The target is a GatB/YqeY domain-containing protein from Desulfovibrionaceae.

Target sequence: MSLIEQIDKDYITAYKAKDAVKKTVLRHLKTAIKNRMVDLKEETLSDDDVLDLVSKQIKQRKDSIEQYESAGRPELAETEAIEIKALAGYMPPELSTEELEAAVDKAIADIGASKMQDMGKVMQAIMAAHKGQVDGKALSSLVRSRLS

Starting binder sequence: SIPEILRAMRDFLERFIKVAEEANAQEDPDGDPDGDPEAVARDSARPAAKSALRTVLRLERELQ

Here is the predicted structure of the unmutated complex.
Amino acid sequence: MSLIEQIDKDYITAYKAKDAVKKTVLRHLKTAIKNRMVDLKEETLSDDDVLDLVSKQIKQRKDSIEQYESAGRPELAETEAIEIKALAGYMPPELSTEELEAAVDKAIADIGASKMQDMGKVMQAIMAAHKGQVDGKALSSLVRSRLS
Amino acid sequence: SIPEILRAMRDFLERFIKVAEEANAQEDPDGDPDGDPEAVARDSARPAAKSALRTVLRLERELQ
Repeated sequence: MSLIEQIDKDYITAYKAKDAVKKTVLRHLKTAIKNRMVDLKEETLSDDDVLDLVSKQIKQRKDSIEQYESAGRPELAETEAIEIKALAGYMPPELSTEELEAAVDKAIADIGASKMQDMGKVMQAIMAAHKGQVDGKALSSLVRSRLS
Repeated sequence: SIPEILRAMRDFLERFIKVAEEANAQEDPDGDPDGDPEAVARDSARPAAKSALRTVLRLERELQ
């Protein structure tokens, strides 16, 4: 079952169950998927394309949390956090610190990376192999420490 | 003034988002999930309203 099919199924379930949070979140995600298909002139999206949209929506809500907390509006931040939890269920689990370290060490060895100019190759290799499973800041810091 | 305009925009956007969320919560679970054009329009506008509100809040802080 594709990720689009999963999202469509989950939306109908949430709609019938009166799950206001999931209903709203998934309706918005379905709209983003349709818009992306129009932009690409495609009749569907790959699971990787859908994961990119989910990740973007999670990031947007994290940015909103920071703004709401800075504005003294934590009640609005709480709403965003609940929506992030609903979206996170579509993401593959993040690599543990141990798994990330092993992946970085392997990529460095496979590429033969030794200098900071190689950092981009290492990061691209890891993000391609573990799409949606890696915090970019944590990865960047780890790769930098291994090559510096 | 610019600060007064930003405050009015914030108030409007917050009210819109709240009303949209309340309307969503009151939708008929036996209804057609894809056939209510008002619900579709509301959910299409809600993310844009949230993005605009985020920008307005940031600008209000920068003008302090």

All structures and effects on binding described here are computed predictions, not measurements.

Bearing P33L and R61W, the binder is predicted to bind less strongly than the starting design, which serves as the baseline. In the binder's loop, P33 rests against target Y11, I12 and Y15 and makes a backbone hydrogen bond to Y11. In its second helix, R61 hydrogen-bonds to target Q67 and touches S70. The variant cannot be placed reliably, but a floppier loop or the lost Q67 bond could explain the decline.

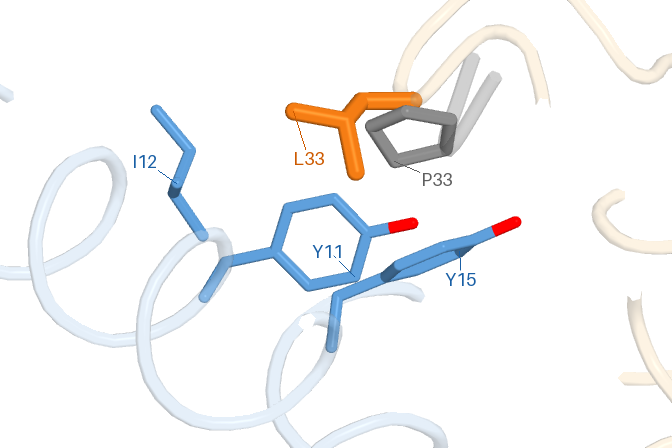
P33L beside target Y11, I12 and Y15, with the old side chain gray, the new one orange and target residues blue. The close-ups each come from a single predicted structure, whose polar contacts are dashed; the discussion ignores those that don't recur across predictions.

With K50T and L57P, the modelled interaction is severely undermined. Both sit in the binder's second helix, where K50 forms salt bridges with target E80 and E83, and L57 leans on target Y68. No dependable structure emerges, though threonine cannot replace the charge and proline probably distorts the helix.

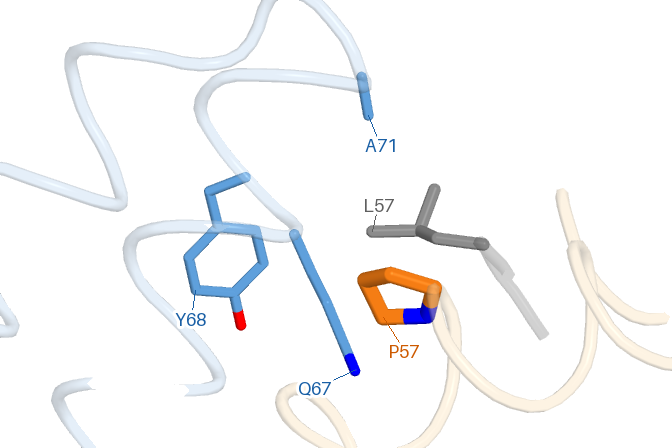
L57P with target Q67, Y68 and A71.

After E14Y and L53A, the complex is expected to form less readily. Binder E14, in the first helix, pairs with target R73, while L53, in the second, lies against target Y68. The new contacts are uncertain, but the variant gives up both a complementary charge and some hydrophobic bulk.

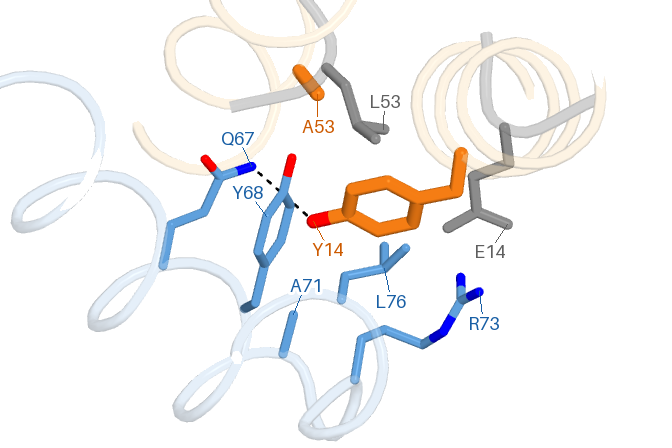
E14Y and L53A with target Y68, R73 and their neighbours.

D28E and R46A make the binder a poorer predicted partner. Its loop residue D28 makes a backbone hydrogen bond to target Y15. Its second-helix R46 touches target T24 and pairs with E83, despite lying near the target's positive R61. Those attractions may outweigh the repulsion, although the variant's placement is too doubtful to tell.

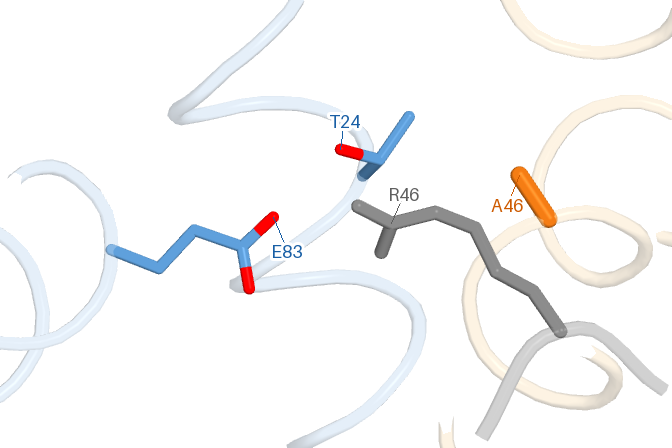
R46A with target T24 and E83.

Carrying E14A and D32S, the binder is predicted to hold the target less tightly. Its loop residue D32 only grazes target Y15, whereas alanine at position 14 removes the charge facing target R73. The new geometry is unresolved, but two weaker variants lacking E14 suggest that this salt bridge is useful.

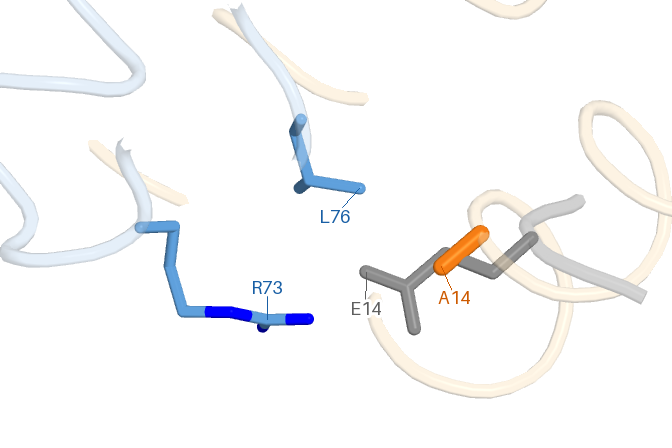
E14A with target R73 and L76.

Owing to N24Y and R61L, the computed interaction is weakened. Binder N24, in the first helix, hydrogen-bonds to target K23 and T24, and binder R61 does so to target Q67. Tyrosine may be too large for asparagine's polar niche, and leucine's side chain cannot hydrogen-bond, though no trustworthy structure confirms either explanation.

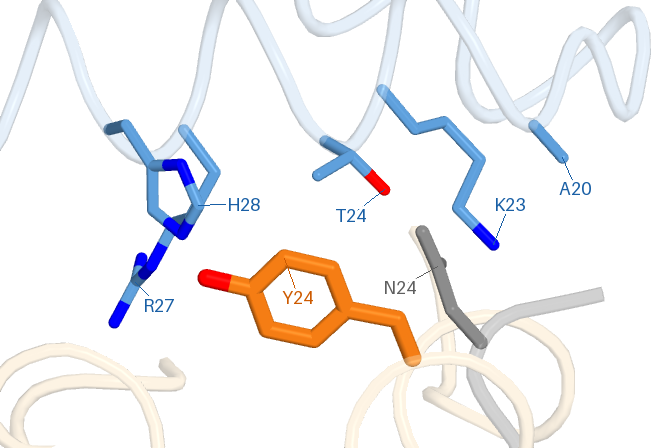
N24Y with target A20, K23, T24, R27 and H28.

With P33H and A39L, the complex is predicted to assemble less readily. Binder P33 is again taken from the hydrophobic patch around target Y11, and leucine adds bulk where second-helix A39 just brushes target R27. Where the new side chains settle is unclear, but both variants replacing P33 are consistent with a preference for its rigid ring.

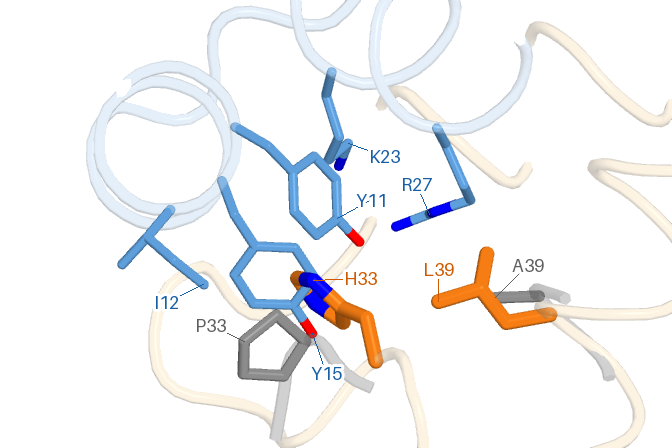
P33H and A39L laid onto the earlier design's pose, with target Y11, I12, Y15, K23 and R27.

D43N and L57F, both in the second helix, improve the binder's predicted binding. N43 still lies against target R27, with a hydrogen bond in place of the salt bridge. F57 keeps leucine's contact with target Y68 and also reaches A71, R73 and L76. The ring's broader coverage plausibly drives the gain, although neither substitution is tested alone. Elsewhere, binder P33 and R54 lose their packing against target I12 and Q67, respectively, and binder R10 and K50 approach like charges. This variant becomes the baseline.

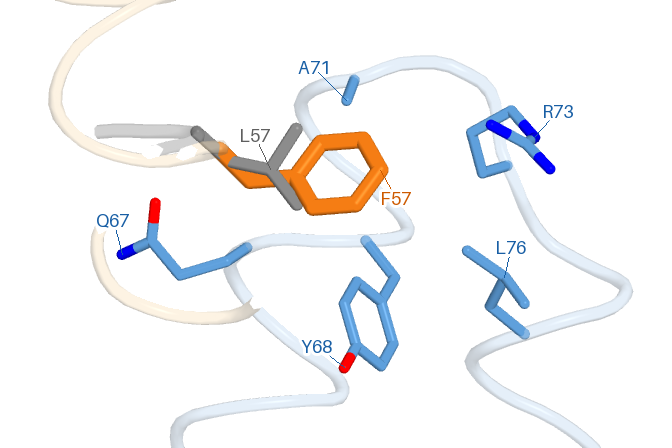
L57F with target Q67, Y68, A71, R73 and L76.

Bearing A8R and A39G, the binder is expected to bind far less strongly. Neither binder alanine, in the first and second helix respectively, touches the target consistently, and the variant has no reliable placement, so contacts do not explain the loss. Glycine may destabilize the second helix.

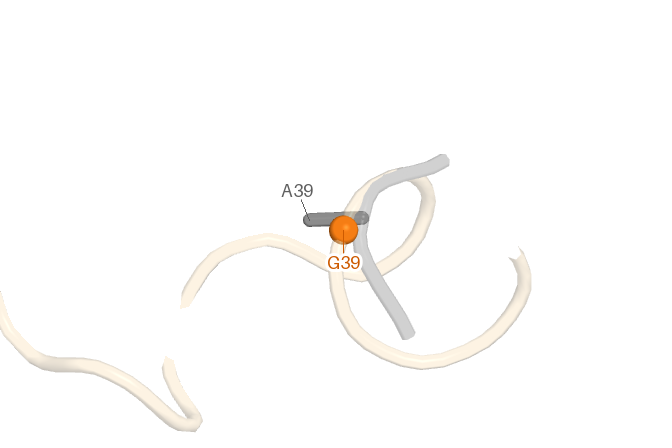
A39G, with no target residue close enough to be drawn.

Due to E27F and D28K, the modelled interaction is greatly undermined. In the binder's loop, E27 forms salt bridges with target K23 and R27, and D28 bonds through the backbone to target Y15. The resulting arrangement is uncertain, but removing two acids and adding a lysine probably suits this positive surface poorly.

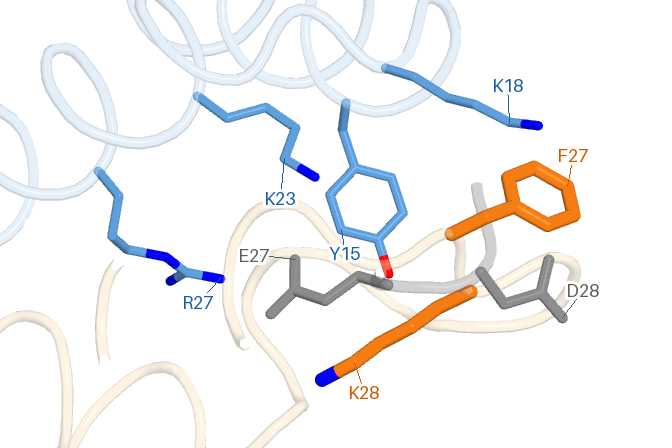
E27F and D28K with target Y15, K18, K23 and R27.

After E27M and F57L, the complex is predicted to form much less readily. Methionine cannot replace binder E27's salt bridges, and leucine withdraws the ring from the patch around target Y68. No clear binding mode emerges. Since the starting design accommodates leucine, the missing charge is a reasonable suspect, though both changes may contribute.

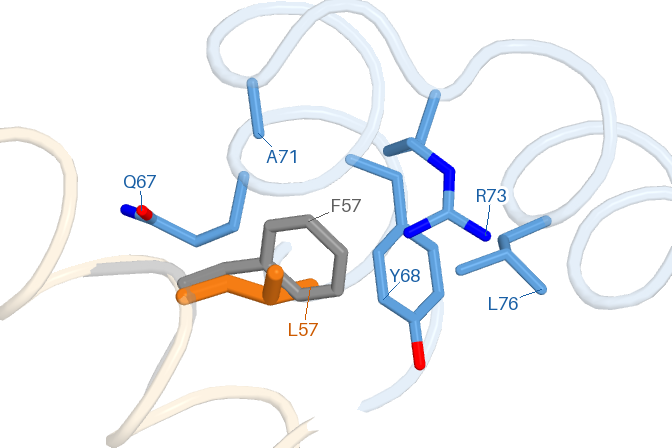
F57L with target Q67, Y68, A71, R73 and L76.

R54D and F57L make predicted binding far worse. Binder R54, in the second helix, hydrogen-bonds to target S64 and the backbone of Q60, and lies along D63 and S64. Although the variant's contacts cannot be established, aspartate is probably too short for those bonds and may repel target D63, compounding the loss of the ring.

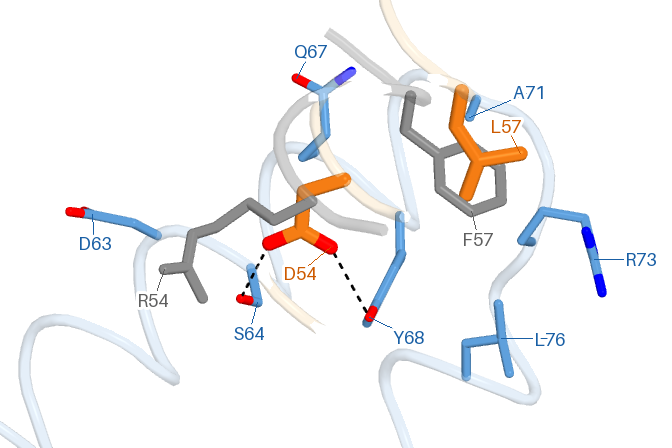
R54D and F57L with target D63, S64, Y68 and nearby residues.

Carrying D34Y and P47A, the binder is predicted to bind far more strongly. Its loop residue D34 has no lasting partner, whereas Y34 hydrogen-bonds to target D8 and nestles against D8 and I12. Neighbouring binder P33 again touches target I12 and bonds to Y11. In the second helix, A47 keeps proline's contact with target H28. Tyrosine may anchor the loop on a patch that is both polar and hydrophobic, while alanine may steady the helix, but their shares cannot be separated. Both substitutions join the baseline.

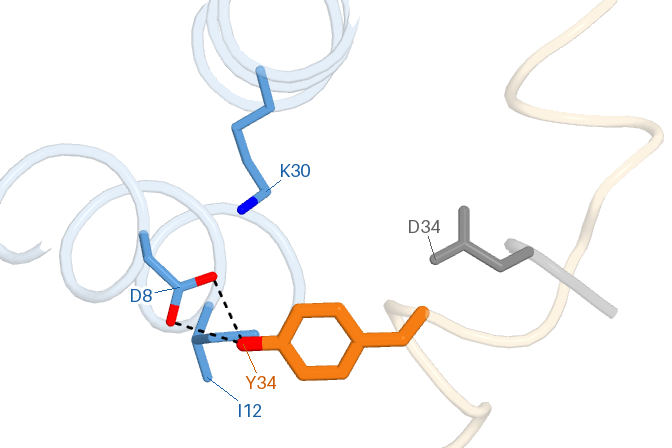
D34Y with target D8, I12 and K30, the old binder laid onto the new pose.

With E27N and R46H, the computed interaction is sharply weakened. Binder N27 loses the salt bridges to target K23 and R27, and H46 trades arginine's contacts with target T24 and E83 for packing and a hydrogen bond at H28. The binder shifts, and its N24 loses hydrogen bonds to target K23 and T24. New contacts with target Y15, T31 and K34 apparently fail to compensate.

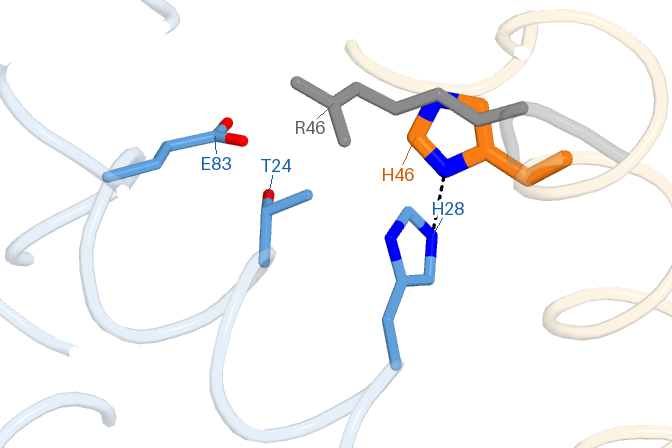
R46H with target T24, H28 and E83.

After V40E and A47M, both in the second helix, the complex is expected to form about as readily. Binder V40 only skims target R27 and T31, while E40 gains a salt bridge to target K34. Binder M47 touches target H28, as alanine does. The new charge pair may merely repay the cost of shedding water, and neither substitution is kept.

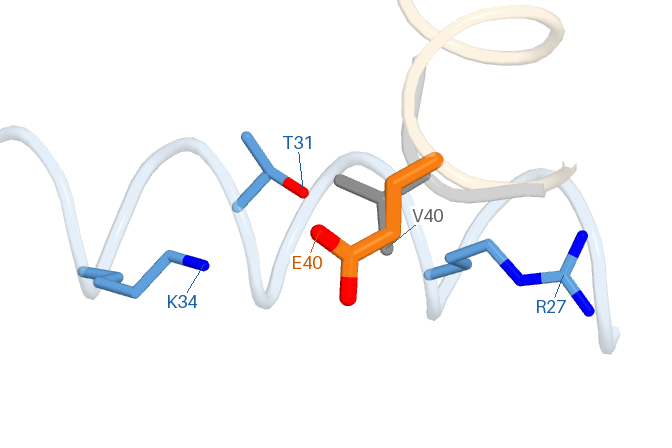
V40E with target R27, T31 and K34.

P29L and R58E make the binder's predicted affinity much poorer. Its loop residue P29 touches target K16 and K18, but L29 retains only K18. In the second helix, E58 contacts target Q67, as R58 does. This small contact change hardly explains so large a drop, and loop flexibility or the reversed charge may matter.

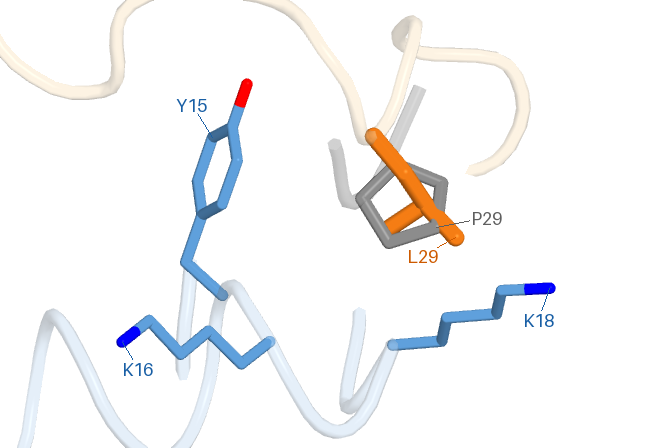
P29L with target Y15, K16 and K18.

The best design carries D34Y, D43N, P47A and L57F. Its interface is modelled with confidence, and it is predicted to bind far better than the starting binder.

Final binder sequence: SIPEILRAMRDFLERFIKVAEEANAQEDPDGDPYGDPEAVARNSARAAAKSALRTVFRLERELQ

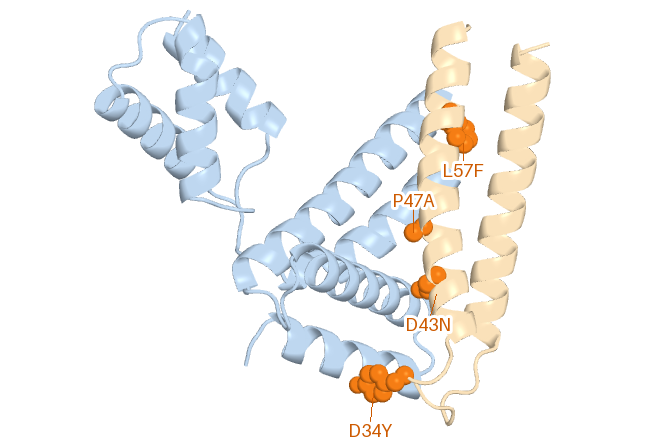
The whole final complex, with the target pale blue, the binder pale orange and side chains that differ from the start as orange spheres.

Because every variant pairs two substitutions, preferences at single positions remain inferences. In the binder's loop, the predictions favor an acid at 27 facing target K23 and R27, prolines at 29 and 33, and tyrosine at 34 against target D8 and I12. In the first helix, they favor an acid at 14 for target R73 and a small hydrogen-bonding side chain at 24.

Along the second helix, they favor asparagine at 43 beside target R27, alanine over proline at 47, and positive side chains at 46 and 50 for the target's acidic patch at E80 and E83. Further along, they favor arginine at 54 reaching target Q60 and S64, with leucine at 53 and an aromatic ring at 57 around target Y68. They argue against introducing proline or glycine into this helix, replacing the loop prolines at 29 and 33, or removing the charges at 14, 27, 46 and 50. An extra salt bridge does not by itself guarantee better predicted binding.